Side-chain swaps in a nanobody against a DUF4156 domain-containing protein

Target, a DUF4156 domain-containing protein from Alphaproteobacteria: MSKPPMRPLRSLARAALVVLALSLGGCSRDYFFEGNEYSNPMTVNRIKDLYRARDTCLAKNAVASDTSNSDVASIARAVALSCGAETDRLITATNVDRDPKVTLAIRNDTDQRATLYVMRAQR

Starting nanobody, numbered sequentially along the chain: QLQLVESGGGLVQAGGSMRLSCAASGTSLILLVGWHRQAPGKQRELVAKILNGKTDYDDSVKGRFTISRDNTKNTVYLQMNSLKVEDTAVYYCAALLYLNPDKTYWGQGTQVTVSS

Modelled complex:
């Protein structure tokens, strides 16, 4: 877990926004990539939040899954499909160029994490 | 596991140019890469970043510095022109990966010294 040092003030408006984001608490934010006007300053944090939303969906659906007559792989596929909206939002936000290797990597990661959550839920 | 290795730093006269390189090892898919610098006695600051082909720069370097990325060589460059004494710092390459964006990977840093 990396914790960036405080950024030097580049303008009073930007300093105020950075301080407000820090005071909201709950999640660490990567201040090394914040505050850039060209890139939305919340773009990296939004991507991180989308990953958390996908994972939250996977964990909830893995706990709620019916395990009767189904193996872990079949249950995990169903869990991943149940979270398709979250995964699609994540892919759209991260894969602007629509590179199929990036899309495949994110979908494979989703399947792998669904499998882990299902295995944890069945213990 | 991503490893970042910076090169190209050194001593340069004010007004001169220098190109830094950041070679990324492995087959990791990099979401965001940037250059940071830390001058003596100062906090580390973002200099330039590239995300999805879009570049962004700190106001102090706009028009003088250019970040670029060569995906075939898995290398990121920082072209620094019209260098000033205040550009003297250790320059660090940093990256976020598509699959683990909560972790920032850092290089070891390369010293850039601009003499008047």
């Amino acid at each position: 877990m990396s914790k960036p040092p405080m950024r030097p003030l580049r303008s009073l408006a930007r300093a105020a926004l950075v301080v407000l984001a820090l005071s909201l608490g709950g999640c660490s934010r990567d201040y090394f990539f914040e505050g850039n006007e060209y890139s939305n300053p919340m773009t990296v944090n939004r991507i991180k939040d989308l990953y958390r939303a996908r994972d939250t969906c996977l964990a909830k659906n893995a706990v709620a899954s019916d395990t009767s007559n189904s193996d872990v792989a079949s249950i995990a596929r169903a869990v991943a499909l149940s979270c398709g909206a979250e995964t699609d939002r994540l892919i759209t936000a991260t894969n602007v160029d629509r590179d199929p290797k990036v899309t495949l990597a994110i979908r494979n990661d989703t399947d792998q994490r669904a499998t882990l959550y299902v295995m944890r839920a069945q213990r | 596991q991503l490893q970042l290795v910076e090169s190209g730093g050194g001593l340069v006269q004010a007004g001169g140019s220098m190109r830094l390189s950041c070679a990324a090892s492995g087959t990791s898919l990099i979401l965001l890469v940037g250059w940071h610098r830390q001058a003596p006695g100062k906090q580390r600051e973002l200099v330039a970043k590239i995300l999805n082909g879009k570049t962004d720069y700190d106001d102090s370097v706009k028009g003088r510095f250019t970040i670029s990325r060569d995906n075939t060589k898995n290398t990121v460059y920082l072209q620094m022109n019209s260098l000033k004494v205040e550009d003297t710092a250790v320059y660090y390459c940093a990256a976020l990966l598509y699959l683990n964006p909560d972790k920032t990977y850092w290089g070891q840093g390369t010293q850039v010294t601009v003499s008047s």

Every structure and every change in binding below is a prediction, not a measurement.

Design 1. Swapping G34→I and D56→H weakens predicted binding to the target. In the starting binder, which remains the baseline, G34 in CDR1 has no steady contact and D56 in CDR2 lies against target Y38. The variant cannot be placed reliably, so neither swap can be singled out.

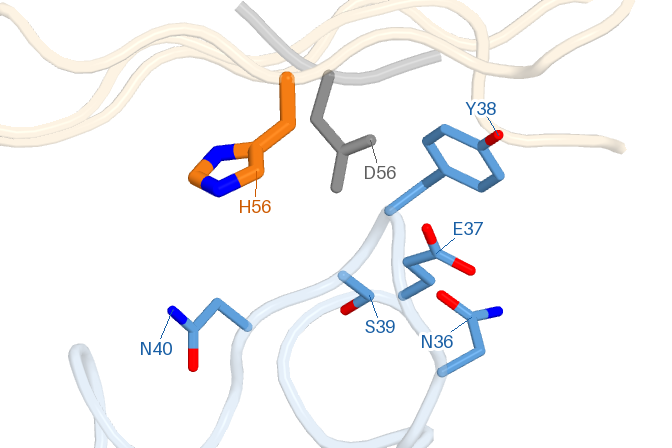
Binder swap D56→H, with the old side chain gray, the new one orange and target residues N36 to N40 blue. Throughout, dashed lines are the polar contacts of just the one model drawn; the text counts only contacts that most of the models share.

Design 2. With K54→F and P101→R, the modelled interaction is undermined. Binder K54 in CDR2 has no regular partner, while P101 in CDR3 rests on target K48 and Y51. An arginine beside that lysine may be repelled, though there is no dependable pose to show it. Both swaps are dropped.

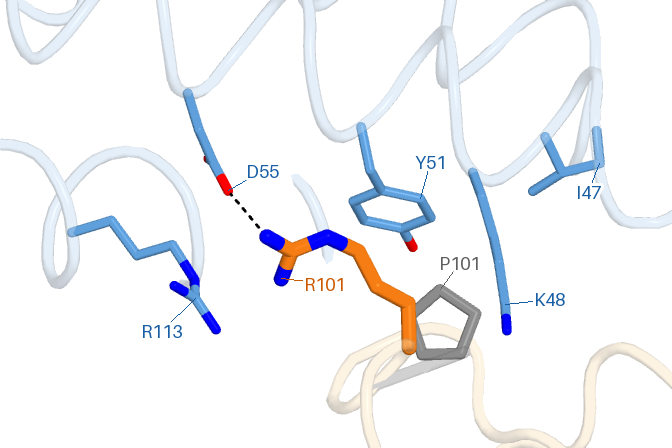
Binder swap P101→R near target I47, K48 and Y51.

Design 3. The N52→Q, P101→L variant is predicted to perform better than the baseline. In CDR2, Q52 keeps the contact with target V96 and, being a methylene longer, can hydrogen-bond to the backbone of target T94. Binder L101 retains proline's partners and adds the hydrophobic target residues V44 and I47. As the pose shifts, binder L29 meets target A105 and binder D102 forms a salt bridge with target K48. Either swap could explain the gain, and both carry forward.

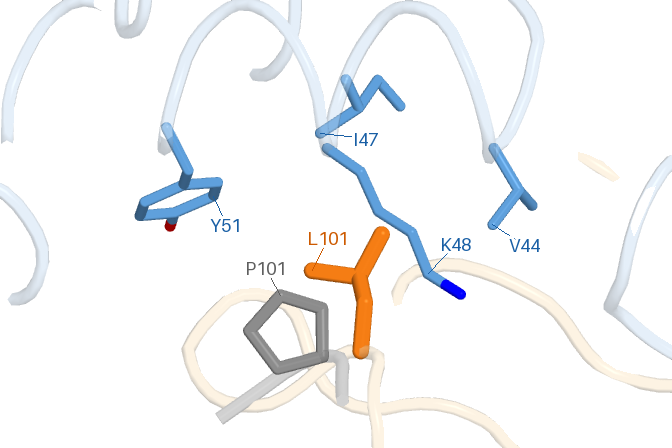
Binder swap P101→L with target V44, I47, K48 and Y51.

Design 4. Under L51→I and Y98→V, the interface is expected to become stronger. Binder position 51 in CDR2 moves from target Y38 to T43. In CDR3, V98 keeps the backbone hydrogen bond to target Y51 but trades target T94 and V102 for I106. The shifted pose separates binder L29 from target A105 and binder A94 from target F32. Compact, branched side chains may fit these helices better. The pair enters the baseline.

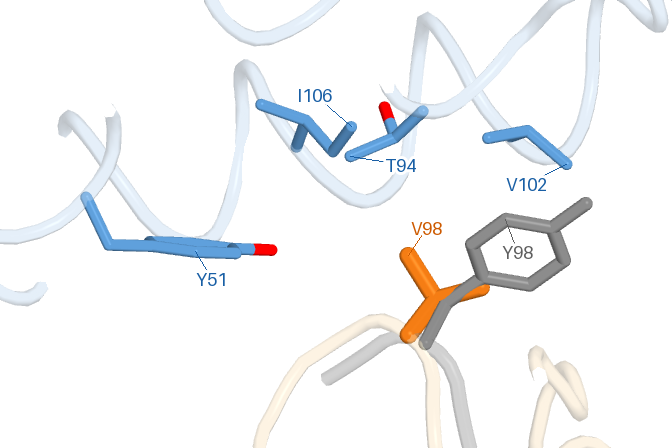
Binder swap Y98→V with target Y51, T94, V102 and I106.

Design 5. As for A94→M and L101→E, the nanobody ends up with far worse predicted binding. Binder A94 in CDR3 has no steady contact, whereas L101 covers target I47 and K48. Glutamate might pair with the lysine but probably suits the isoleucine poorly. No credible pose emerges, and the baseline stands.

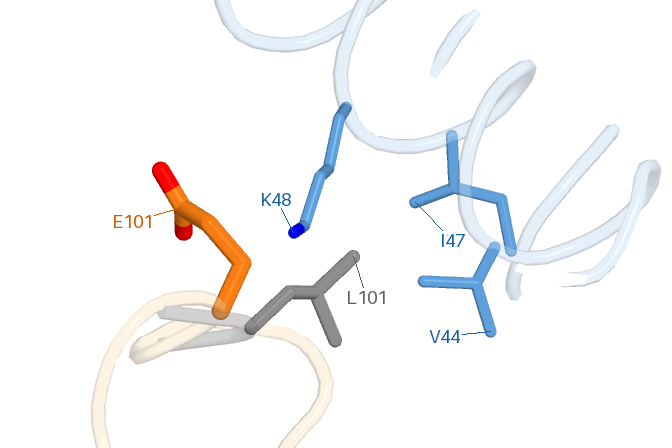
Binder swap L101→E, laid onto the baseline pose, with target V44, I47 and K48.

Design 6. Predicted engagement of the target by the V98→Y, L99→F variant wanes sharply. In the baseline, both CDR3 residues touch target I106, and L99 also lies against target A105 and D109. Adjacent aromatic rings may crowd this helix, although the new pose is uncertain. Earlier baselines accommodate Y98, so suspicion falls on F99 or the combination. Neither is kept.

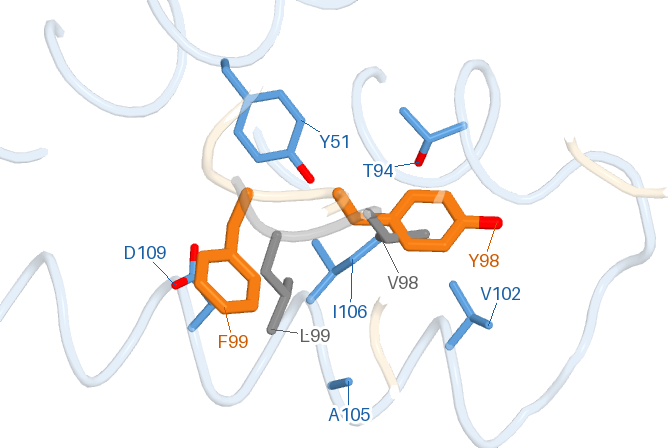
Binder swaps V98→Y and L99→F with target Y51, A105, I106 and D109.

Design 7. Swapping D56→T and V98→P greatly weakens computed binding. In the baseline, binder D56 leans on target Y31, and the V98 backbone hydrogen-bonds to target Y51. Proline removes a backbone NH and restricts the loop, which could disturb that geometry. With no trustworthy pose, T56 cannot be cleared either. The baseline stays.

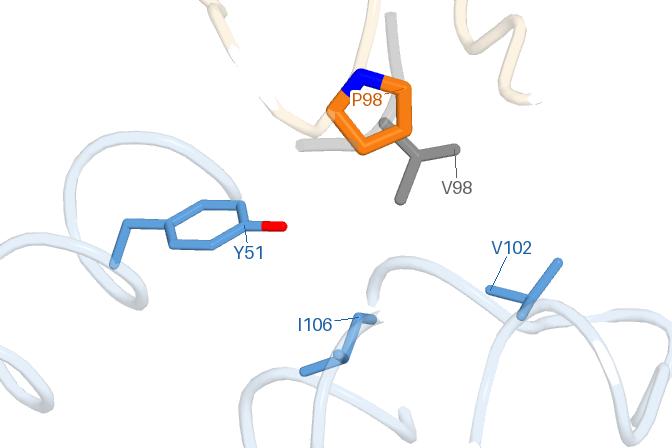
Binder swap V98→P, laid onto the baseline pose, with target Y51, V102 and I106.

Design 8. Due to L32→Y, K49→E and D56→G, the predicted interaction is reinforced. Binder L32 in CDR1 sits against target Y38, which Y32 only grazes in the shifted pose. In CDR2, position 49 exchanges faint contacts with target D30 and P41 for faint ones with Y31 and Y38. Binder G56 gives up target Y31 and brushes Y38. These contacts do not explain the gain. All three swaps join the baseline.

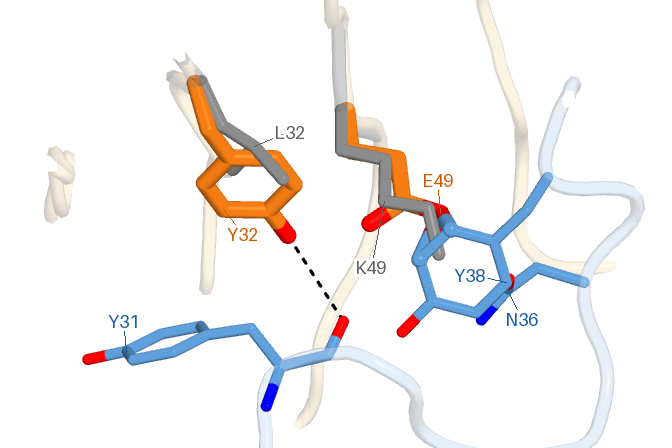
Binder swaps K49→E and L32→Y, with the old binder laid onto the new pose, beside target Y31, N36 and Y38.

Design 9. Against the target, the Y32→M, L99→M variant is predicted to perform far worse than the baseline. The pose shifts: binder position 32 skims target V44 instead of Y38, and framework L46 meets target F33. Binder M99 keeps target A105 and D109 but loses I106, suggesting that branched leucine fills this spot better than flexible methionine. Both swaps are set aside.

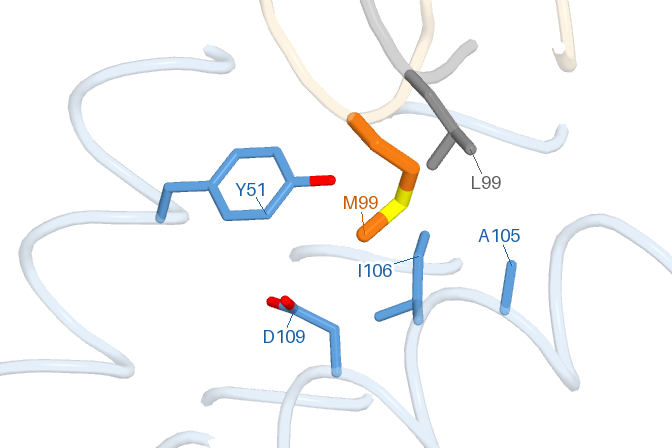
Binder swap L99→M with target Y51, A105, I106 and D109.

Design 10. Under K54→H, V98→N and L99→Y, the modelled interface becomes much weaker. Binder K54 has no steady contact to lose, but V98 now touches target T94 and shares target I106 with L99. A polar amide and a bulky ring plausibly suit this largely nonpolar patch poorly. The variant's placement is unresolved, and the baseline holds.

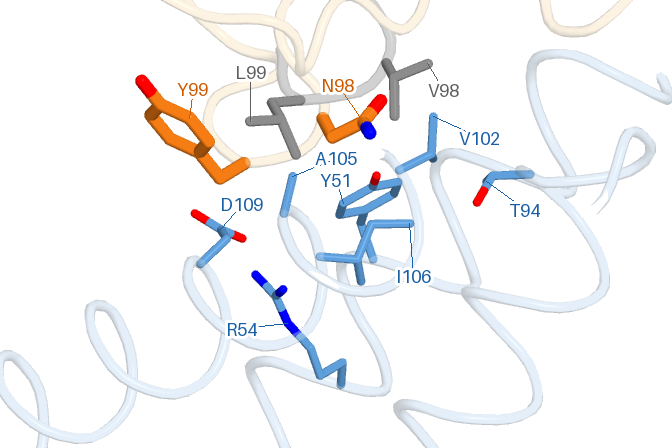
Binder swaps V98→N and L99→Y with target Y51, T94, A105, I106 and D109.

Design 11. With L99→Q, L101→Q and D102→Q, the nanobody is expected to bind far worse. It adopts a different pose, in which Q99 only brushes target D109 and Q101 skims target R113. Binder Q102 trades the salt bridge to target K48 for contact with target R52 and a hydrogen bond to D55. This apparently cannot replace the leucines' hydrophobic packing, and nothing carries forward.

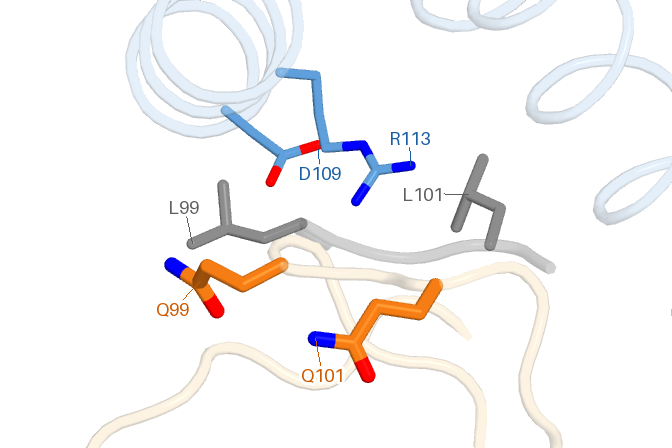
Binder swaps L99→Q and L101→Q, with the old binder laid onto the new pose, near target D109 and R113.

Design 12. Computed engagement by the Y57→S, D102→F variant persists about unchanged. Binder Y57 in CDR2 has no steady contact, and S57 just reaches target F33 in the shifted pose. Binder F102 loses the salt bridge but lies along target K48 and R52. Either that packing compensates or the salt bridge contributes little. The baseline is retained.

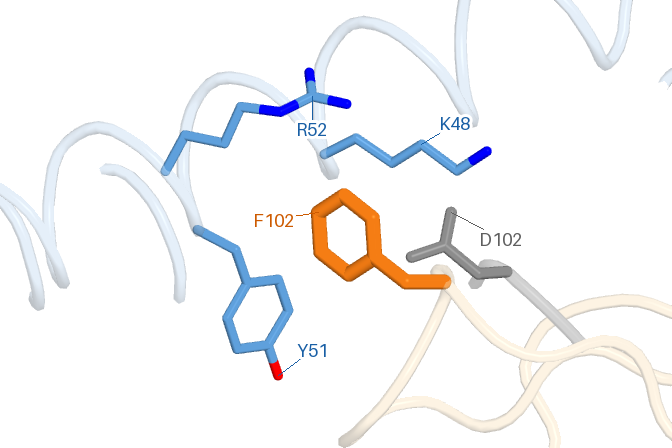
Binder swap D102→F with target K48, Y51 and R52.

Design 13. Swapping I51→D, L101→M and D102→W severely weakens predicted binding. Binder D51 leaves target T43 to hydrogen-bond with N40. Binder M101 spreads over target V44, I47, K48 and Y51, and W102 replaces the salt bridge with packing against the last two. However, the shifted pose detaches binder L31 from target I47 and costs both the Q52 hydrogen bond and the V98 contact with target T94. These losses seem to outweigh the local gains. The baseline stays.

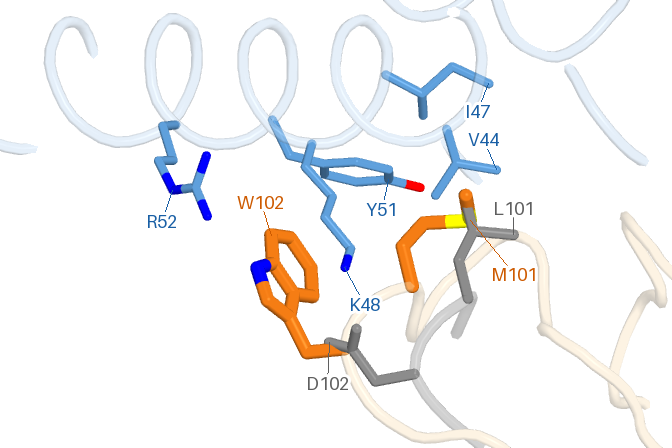
Binder swaps L101→M and D102→W with target V44, I47, K48, Y51 and R52.

Design 14. Due to L29→H and V98→G, the computed interaction is badly undermined. Binder L29 in CDR1 normally rests against target K101 and V102. Histidine is more polar, while glycine removes the side chain that meets target T94 and I106 and may loosen CDR3. No reliable pose separates these possibilities, and both swaps are dropped.

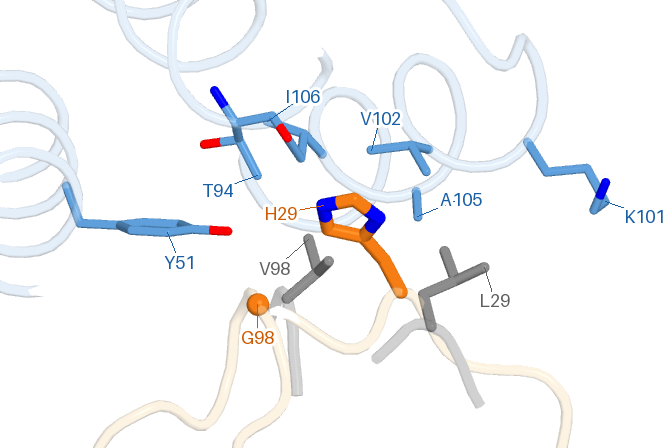
Binder swaps L29→H and V98→G, laid onto the baseline pose, with target T94, K101, V102 and I106.

Design 15. The L31→D, L101→D variant is predicted to perform far below the baseline. These binder leucines, from CDR1 and CDR3, converge on target I47. Burying carboxylates there is probably costly, even with target K48 nearby. The variant finds no convincing pose and is not kept.

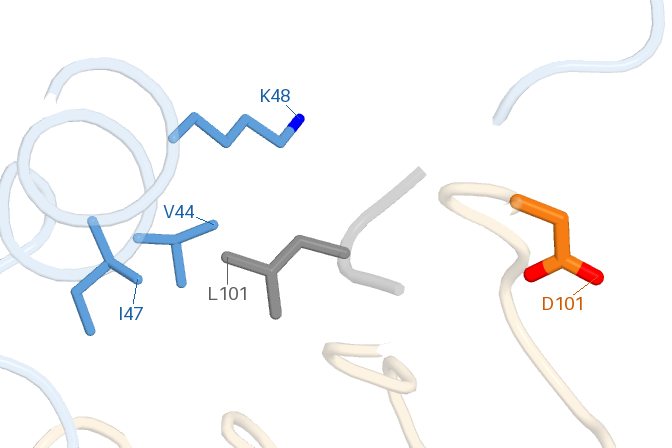
Binder swap L101→D, laid onto the baseline pose, with target V44, I47 and K48.

Design 16. Under L31→F, E49→K and Q52→N, the interface is expected to become far weaker. Binder F31 still meets target I47, and K49 only grazes target Y38, S39 and N40. The shorter N52 keeps target V96 and the hydrogen bond to the A93 backbone, but not that to T94. The shifted pose also parts binder L96 from target V44 and V98 from target T94. Amide reach may matter, as in design 3, but is not isolated. The baseline stands.

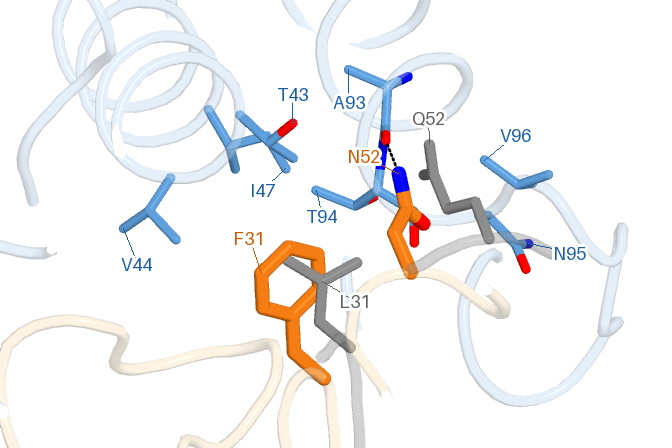
Binder swaps Q52→N and L31→F with target I47, A93, T94 and V96.

Design 17. As for Y57→S and A94→V, the nanobody is predicted to bind about as well as before. Neither binder position has a steady contact in the baseline. After a shift in pose, S57 brushes target Y38 and V94 still has no partner. Both sites appear peripheral, and the baseline is unchanged.

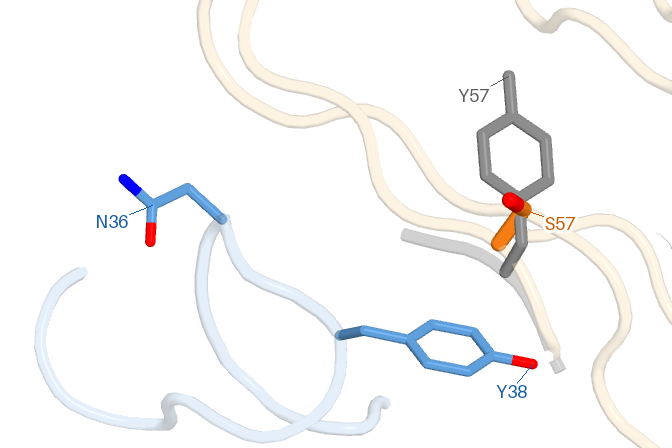
Binder swap Y57→S near target N36 and Y38.

Design 18. Modelled engagement by the L29→I, I51→R variant falls steeply. Binder I29 keeps target K101 and V102, while R51 leaves target T43 for Y38 and a salt bridge with D97. As the pose shifts, binder E49 meets target F32, and binder L31 moves from target I47 to Y38 and V102. Binder Q52 loses its hydrogen bonds to the target backbone. The new charge pair apparently cannot repay those losses, and the swaps are dropped.

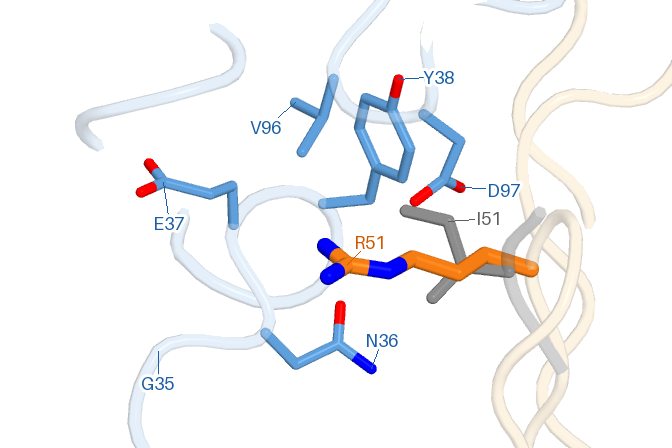
Binder swap I51→R, with the old binder laid onto the new pose, near target Y38, V96 and D97.

The best overall is design 8, which carries L32→Y, K49→E, L51→I, N52→Q, D56→G, Y98→V and P101→L. Its predicted binding is far better than the starting nanobody's, and its interface is modelled with confidence.

Final sequence: QLQLVESGGGLVQAGGSMRLSCAASGTSLILYVGWHRQAPGKQRELVAEIIQGKTGYDDSVKGRFTISRDNTKNTVYLQMNSLKVEDTAVYYCAALLVLNLDKTYWGQGTQVTVSS

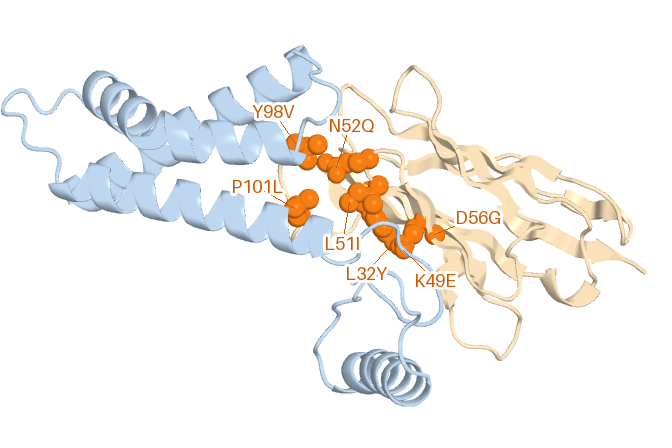
The whole final complex, with the target pale blue, the binder pale orange and side chains that differ from the start as orange spheres.

For this target, the predictions favor branched aliphatic side chains laid against its helices. In CDR3, V98 meets target T94 and I106 while its backbone bonds to target Y51, and L99 covers target A105, I106 and D109. Binder L31 and L101 close on target I47. Around them, binder L29, I51 and L96 meet target V102, T43 and V44, respectively. Because swaps always come in groups, each individual preference is an inference.

The favored polar contact comes from binder Q52, which is long enough to reach the backbone of target A93 and T94. The salt bridge from binder D102 to target K48 looks replaceable by phenylalanine packing, and binder positions 57 and 94 tolerate serine and valine, respectively. Binder Y32, E49 and G56 are favored as a set, without a clear structural reason.

The predictions argue against charge at binder positions 31, 51 and 101, against glycine, proline or asparagine at 98, and against aromatic, polar or unbranched replacements for L99. They also disfavor new local contacts that come at the cost of the binder's hold on target I47 and T94.